The target is a secreted protein from Gammaproteobacteria, or possibly one domain of it.

Target sequence: MISFATRCVALACLAAPALAAAPPTADQARTQLADAVTCKRHLTPKQFDAMARLLAPAPARAQNGESSGEFRLTTPLMVLGQPVNRLQSYDGDSGEDGIDSFTAYFSSASVEQIAALAKMSDPVAGTYTKEVGRHNLDVQQFDGQTTIACSYNLR

Starting minibinder: GEEEELLEAVEEILEAQAQGKIPLSQAMMIIMRRMLEASSRGRRPLSKRVRRRVRRELRRAARRAA

The two are predicted to dock like this:
Amino acid sequence: MISFATRCVALACLAAPALAAAPPTADQARTQLADAVTCKRHLTPKQFDAMARLLAPAPARAQNGESSGEFRLTTPLMVLGQPVNRLQSYDGDSGEDGIDSFTAYFSSASVEQIAALAKMSDPVAGTYTKEVGRHNLDVQQFDGQTTIACSYNLR
Amino acid sequence: GEEEELLEAVEEILEAQAQGKIPLSQAMMIIMRRMLEASSRGRRPLSKRVRRRVRRELRRAARRAA
């Protein structure tokens, strides 16, 4: 009599989905977004947009179909101690330029106030700019609002 | 209009770069950011002619700096 000791220990190869990082909290998103627009933290456009969605009820679409995100904030984000009411991202995957950019729009601060807080001087064409590591930080007025932006050349 | 203002800013930035006031890498980044901001928020996007002109001027500046 053949005894069936077939040990089918099926190794259940758990097809674990790729573990995603835990989503950030709104407070973590505020910190990381403020760091990203001041070149204190490197984010991808996807990471930036995901965090900005936590702070904006409905992101505006890019009007010309480009890979930019626009996020109108219901609660101000504090950047350099000043309130920001709008964030914008650009994904540099298109074109030969290859530049990611993350922009914050200040609700009331002047270009000169923000440039002083960011320790910038000697503007060119109304734009203050400096290198921060592999990034470029700029401060300028755009559409009647003061902006600060962090840009990164993907090349 | 917005396109004329963009082109004036590009000319001023590249002039400053040619004078050595800022490096080419910074000039390129702030010009590209101005182009992106103008493209993403207007009722009228920048014309393809203006975008090509700005990119052509950036390439000329890069060739001069090489």

All structures and binding effects described here are predicted by computation, and none has been measured.

## Variant 1

Changing the binder's arginine 33 to lysine, leucine 36 to isoleucine and glutamate 37 to tyrosine, all in helix 2, is predicted to impair binding. Lys33 keeps the salt bridge to target Asp138 but loses arginine's hydrogen bonds to Thr103 and Thr147. Ile36 still rests on target Tyr90, while Tyr37 hydrogen-bonds to target Thr103 instead of Tyr105. The thinner polar network may be the cost. The starting design remains the baseline.

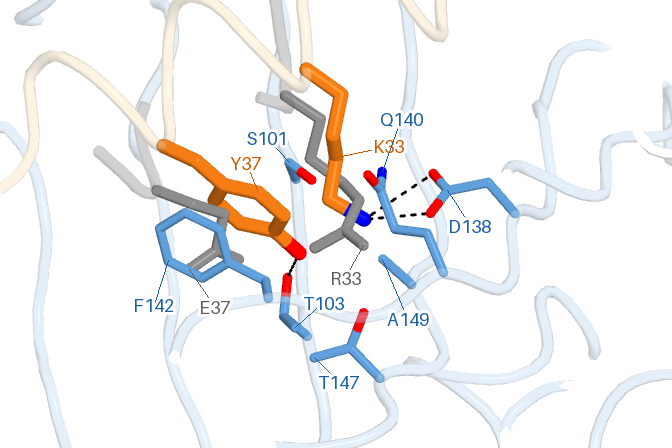
Arginine 33 to lysine and glutamate 37 to tyrosine near target Thr103, Asp138 and Phe142, with old side chains gray, new ones orange and target residues blue. Each close-up shows one of several predicted models, with close polar atoms joined by dashes; a bond that most other predictions lack is treated as absent in the text.

## Variant 2

With leucine 36 to glutamine and glutamate 37 to aspartate, computed binding goes up. Gln36 keeps leucine's contact with target Tyr90, and its amide adds hydrogen bonds to Asp97, Ser101 and the Ile99 backbone. The shorter Asp37 stays against target Phe142 but no longer bonds to Tyr105. The new bonds plausibly outweigh this and other losses, including binder Arg55's salt bridge to target Asp97. Both changes enter the baseline.

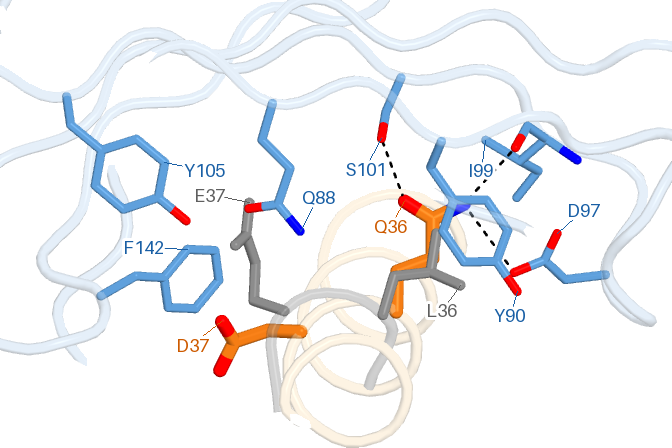
Leucine 36 to glutamine and glutamate 37 to aspartate, with target Tyr90, Asp97, Ser101 and Phe142.

## Variant 3

Methionine 29 to glutamine, glutamine 36 to leucine and aspartate 37 to arginine, all in helix 2, make the design much less likely to bind, by the model. Gln29 loses methionine's packing against target Tyr152 and Asn153, and Leu36 cannot make glutamine's hydrogen bonds. Arg37 gains a salt bridge to target Asp143 but also approaches Arg86, a like charge. Any of these drawbacks could contribute.

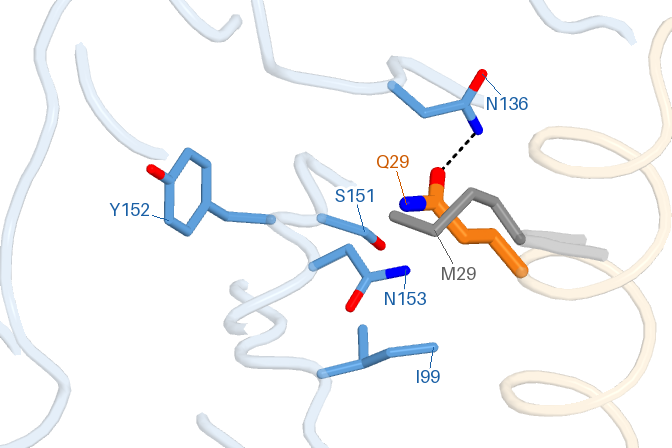
Methionine 29 to glutamine, with target Ile99, Asn136, Tyr152 and Asn153.

## Variant 4

Arginine 33 to threonine, with arginine 55 to lysine in helix 3, is strongly disfavored by the calculation. Arg33 bonds to target Thr103 and Asp138 and lies against Phe142, Ala149 and Ser151, whereas threonine only grazes the surface, probably leaving the site underfilled. Lys55 keeps its charge but loses the salt bridge to target Glu96.

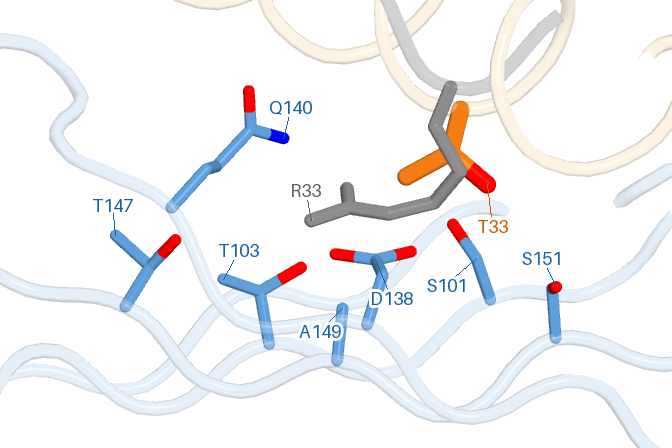
Arginine 33 to threonine, with target Thr103, Asp138, Ala149 and Ser151.

## Variant 5

Computed binding falls sharply with glutamate 12 to glycine in helix 1, plus glutamine 26 to lysine and arginine 33 to tyrosine in helix 2. In the baseline, Glu12 bonds to the backbone of target Ala125, Gln26 lies on target Thr129 and Glu131, and Arg33 pairs with target Asp138. The variant cannot be placed reliably on the target, so its contacts offer no explanation.

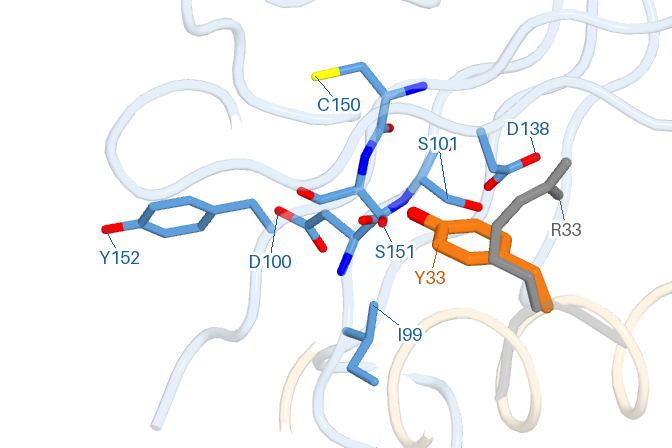
Arginine 33 to tyrosine near target Ser101, Asp138 and Ser151, with the variant laid onto the baseline's pose.

## Variant 6

Alanine 9 to arginine in helix 1, together with aspartate 37 to leucine and serine 40 to glutamate in helix 2, is predicted to impair binding. Position 9 only brushes target Ala125 either way, and Leu37 keeps the contact with target Phe142. Glu40 gives up serine's hydrogen bond to target Gln88 and rests on Ser68, which may be a poor exchange.

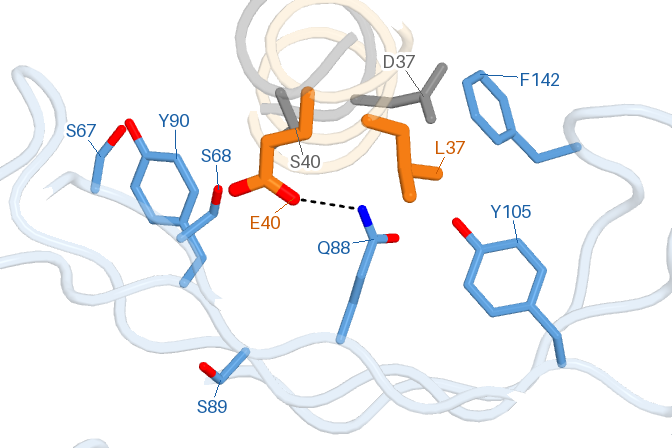
Serine 40 to glutamate and aspartate 37 to leucine, with target Ser68, Gln88 and Phe142.

## Variant 7

The calculation strongly disfavors arginine 33 to alanine, glutamine 36 to threonine and serine 39 to glycine. No dependable binding arrangement emerges. The shorter side chains at 33 and 36 presumably cannot reach target Asp138 and Ser101 as the old ones do. Ser39 makes only a glancing contact with target Asn64, but glycine there could loosen helix 2.

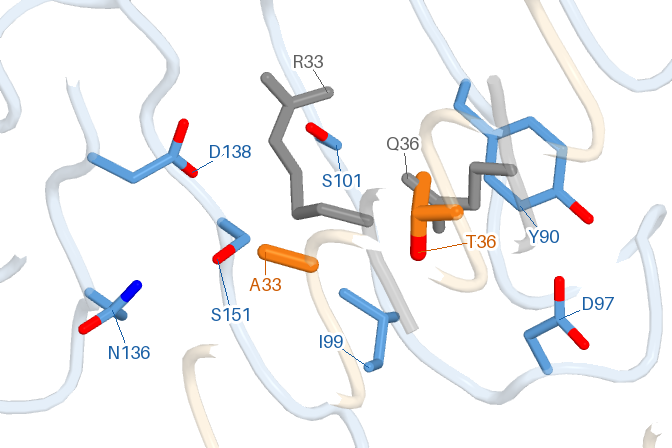
Arginine 33 to alanine and glutamine 36 to threonine, with target Tyr90, Ser101 and Asp138.

## Variant 8

With arginine 33 to tyrosine, glycine 42 to serine at the end of helix 2 and arginine 51 to lysine in helix 3, the design is far less likely to bind, by the model. Its placement is again uncertain. Gly42 only skims target Gln63 and Asn64, as Arg51 does target Glu96. Suspicion therefore falls on Tyr33, shared with variant 5, though it is never tested alone.

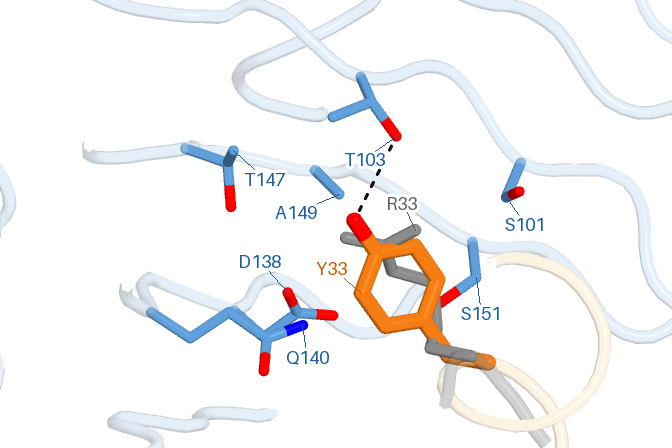
Arginine 33 to tyrosine, with target Thr103, Asp138 and Ala149.

## Variant 9

Isoleucine 30 to lysine in helix 2 and arginine 55 to glycine send computed binding steeply down, leaving no trustworthy pose. Ile30 sits against target Thr127 and Thr129, where a charged group may be hard to accommodate. Glycine cannot replace Arg55's salt bridge to target Glu96 and may also destabilize helix 3.

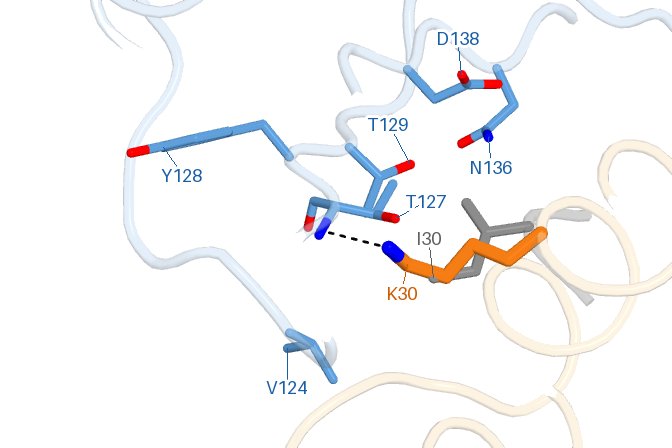
Isoleucine 30 to lysine, with target Thr127, Thr129 and Asp138.

## Variant 10

Glutamate 12 to aspartate, with arginine 34 to leucine in helix 2, is predicted to impair binding greatly. Both original residues hydrogen-bond to the backbone of target Ala125, and Arg34 also bonds to target Thr127. Asp12 appears too short, while Leu34 has no polar tip and only brushes target Gln140 and Phe142. This edge of the site seems to need long, polar side chains.

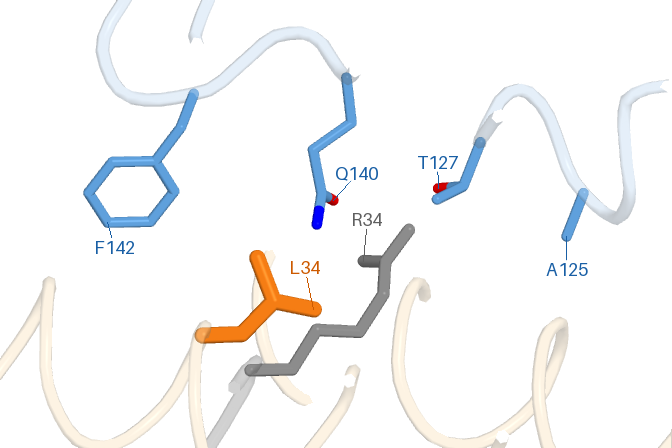
Arginine 34 to leucine, with target Ala125, Thr127, Gln140 and Phe142.

## Variant 11

Arginine 33 to tryptophan, glutamine 36 to glycine and aspartate 37 to glutamate are heavily disfavored by the calculation. The model finds no convincing placement, so any reason is tentative. Tryptophan may be too bulky for the space by target Asp138 and Ser151, and glycine removes the side chain that engages target Tyr90 and Ser101. Glu37 merely restores the starting residue.

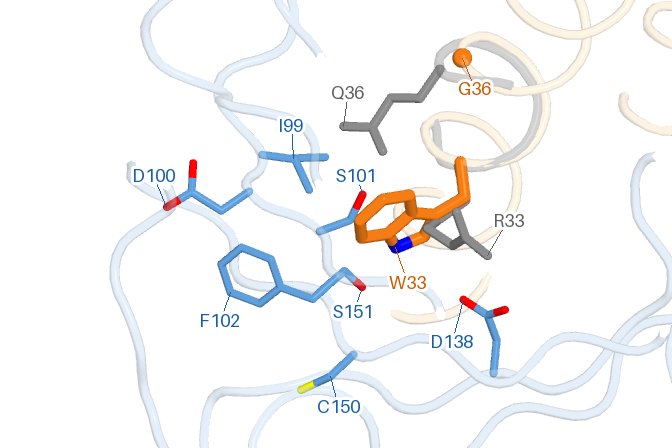
Arginine 33 to tryptophan and glutamine 36 to glycine near target Ile99, Ser101 and Asp138, with the variant laid onto the baseline's pose.

## Variant 12

Isoleucine 30 to leucine, aspartate 37 to glutamine and serine 40 to glutamine are predicted to improve binding. Gln37 stays on target Phe142 and adds a hydrogen bond to Gln140, while binder Gln26 gains one to target Asn136. These bonds may explain the gain, since the other changes shed contacts: Leu30 keeps target Thr129 but not Thr127, and Gln40 loses serine's bond to target Gln88. All three changes join the baseline.

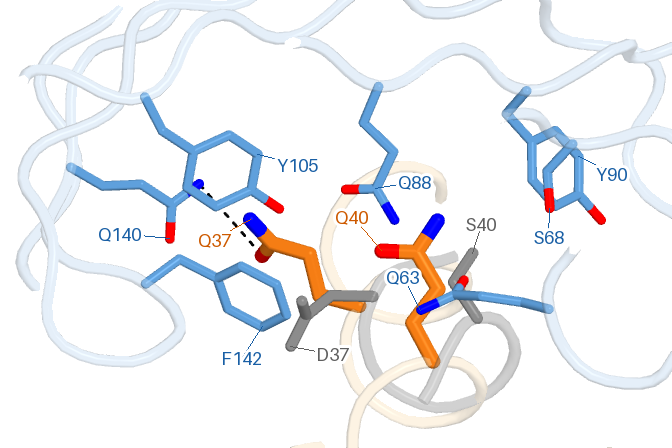
Serine 40 to glutamine and aspartate 37 to glutamine, with target Gln88, Gln140 and Phe142.

## Variant 13

Computed binding goes down with glutamine 26 to threonine, methionine 29 to glutamine and glutamine 36 to lysine. Thr26 loses the hydrogen bonds to target Thr129 and Asn136, and Gln29 no longer covers target Asn136 or Tyr152. Lys36 trades bonds to target Ser101 and the Ile99 backbone for a salt bridge to Asp97, which apparently does not offset the combined losses.

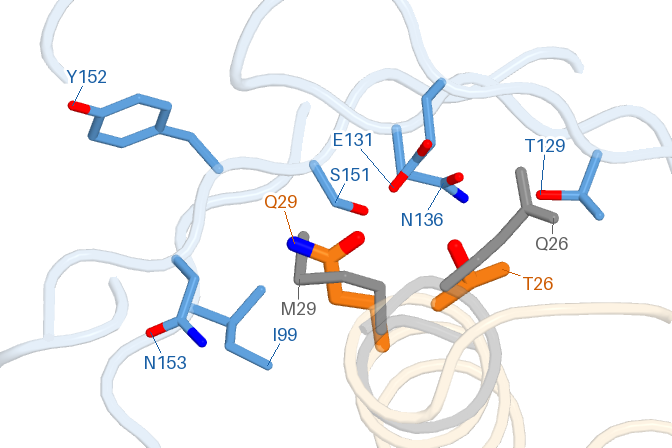
Methionine 29 to glutamine and glutamine 26 to threonine, with target Thr129, Asn136 and Tyr152.

## Variant 14

Arginine 33 to valine and arginine 34 to histidine leave the design much less likely to bind, by the model. Val33 loses the salt bridge to target Asp138 and hardly reaches Ser151. His34 loses the hydrogen bonds to target Ala125 and Thr127. Both replacements seem too short to make useful contacts of their own.

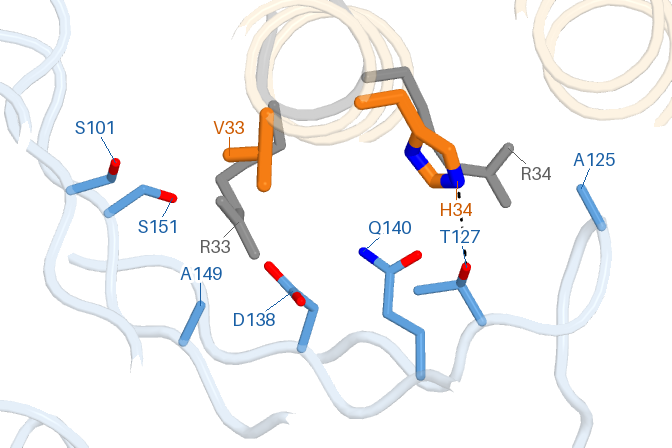
Arginine 33 to valine and arginine 34 to histidine, with target Ala125, Thr127, Asp138 and Ser151.

## Variant 15

A large drop in computed binding follows glutamate 12 to leucine, glutamine 36 to alanine and arginine 51 to lysine. Leu12 still rests on target Ala125. Ala36 keeps contact with target Tyr90 but cannot bond to Ile99 or Ser101, and Lys51 loses arginine's salt bridge to target Glu96. These missing polar contacts are the likeliest cause.

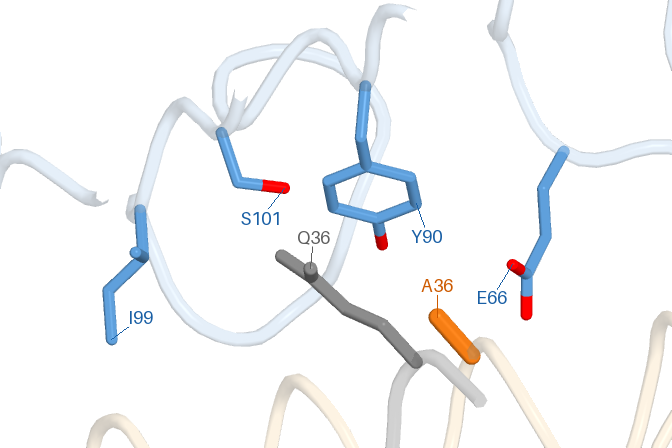
Glutamine 36 to alanine, with target Tyr90, Ile99 and Ser101.

## Variant 16

Methionine 35 to phenylalanine in helix 2, with arginine 43 to methionine in the following loop, is disfavored by the calculation. Position 35 has no lasting contact with the target in either form, and position 43 loses only a faint one with target Asn64. The contacts do not explain this result.

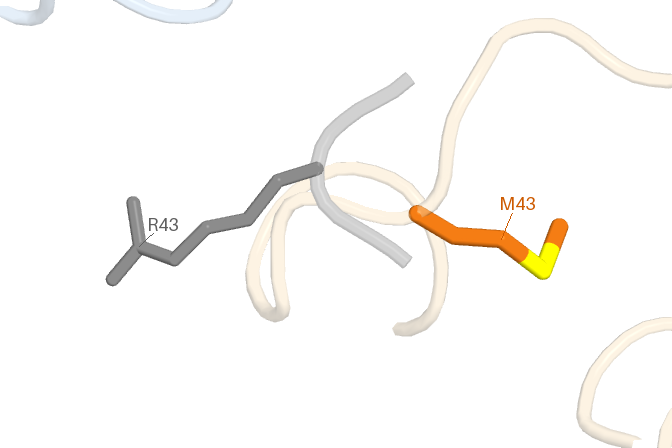
Arginine 43 to methionine, with the baseline binder laid onto the new pose and no target residue close enough to draw.

## Variant 17

With arginine 33 to phenylalanine, arginine 34 to lysine and arginine 41 to leucine, all in helix 2, the design is more likely to bind, by the model. Phe33 gives up the salt bridge to target Asp138 and packs against Ser101 and Ala149. Its ring may fill this spot without having to accommodate tyrosine's hydroxyl or tryptophan's bulk. Lys34 keeps the hydrogen bond to target Thr127 and swaps the one to Ala125 for one to Gln140. Leu41 retains contact with target Phe142 and adds Asp143. No single change can take the credit, and all three enter the baseline.

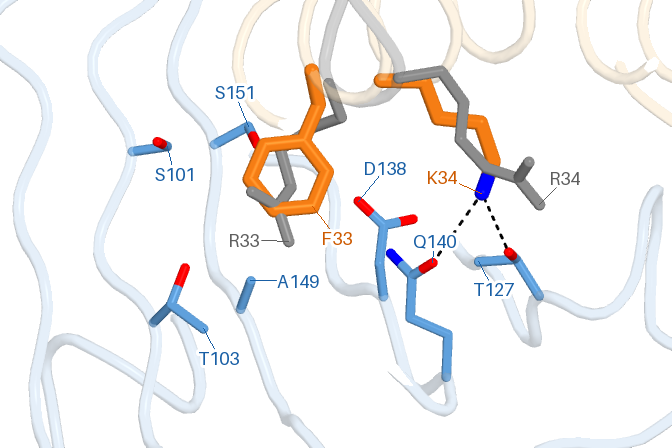
Arginine 33 to phenylalanine and arginine 34 to lysine, with target Ser101, Thr127, Gln140 and Ala149.

## Variant 18

Methionine 32 to arginine in helix 2 and arginine 64 to alanine in helix 3 leave computed binding essentially unchanged. Arg32 keeps methionine's contact with target Ile99 and also touches Asp97, without forming a salt bridge. Binder position 64 makes no stable contact either way. Neither change is kept.

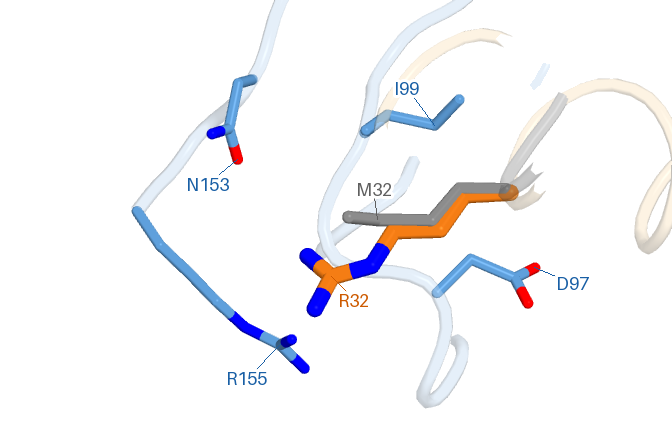
Methionine 32 to arginine, with target Asp97 and Ile99.

## The resulting design

Variant 17 is the best overall, with a confidently modelled interface and far better predicted binding than the start. It carries Leu30, Phe33, Lys34, Gln36, Gln37, Gln40 and Leu41.

Final sequence: GEEEELLEAVEEILEAQAQGKIPLSQAMMLIMFKMQQASQLGRRPLSKRVRRRVRRELRRAARRAA

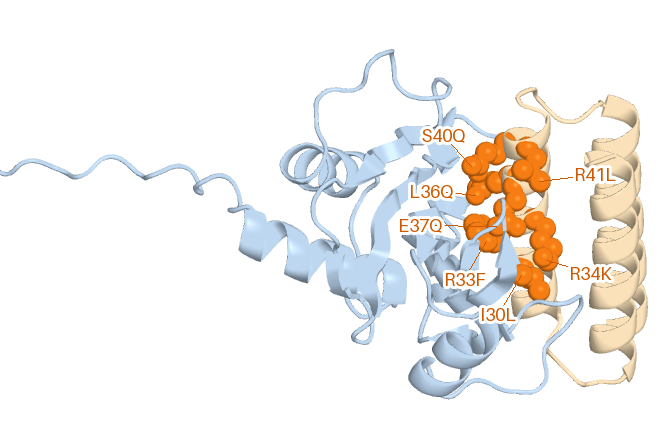
The final complex, with the target pale blue, the binder pale orange and side chains that differ from the start as orange spheres.

## What the target wants

The predictions favor a binder whose helix 2 lies across the target's strands, mixing nonpolar packing with long hydrogen-bonding side chains. Because changes always come in groups, each preference is an inference.

At the center, they favor methionine at 29 against target Ile99 and Tyr152, and phenylalanine at 33 over target Ser101 and Ala149. Arginine also serves at 33, by pairing with target Asp138. Glutamine suits 36, where it packs on target Tyr90 and bonds to Asp97, Ile99 and Ser101. Position 34 needs a long donor, lysine or arginine, that reaches target Thr127.

Around these, glutamines at 26, 37 and 40 bond to target Thr129, Gln140 and Gln88 respectively, the last also to Tyr105 in the final model. Leucines at 30 and 41 cover target Thr129 and Phe142. Helix 1 rests on target Val124 and Ala125, and binder Arg51 pairs with target Glu96.

The calculations argue against small residues, tyrosine or tryptophan at 33, shorter side chains at 34, and replacing Met29 or Gln36. Positive charges at 30 or 37, and lysine in place of the helix 3 arginines at 51 and 55, also appear only in disfavored variants.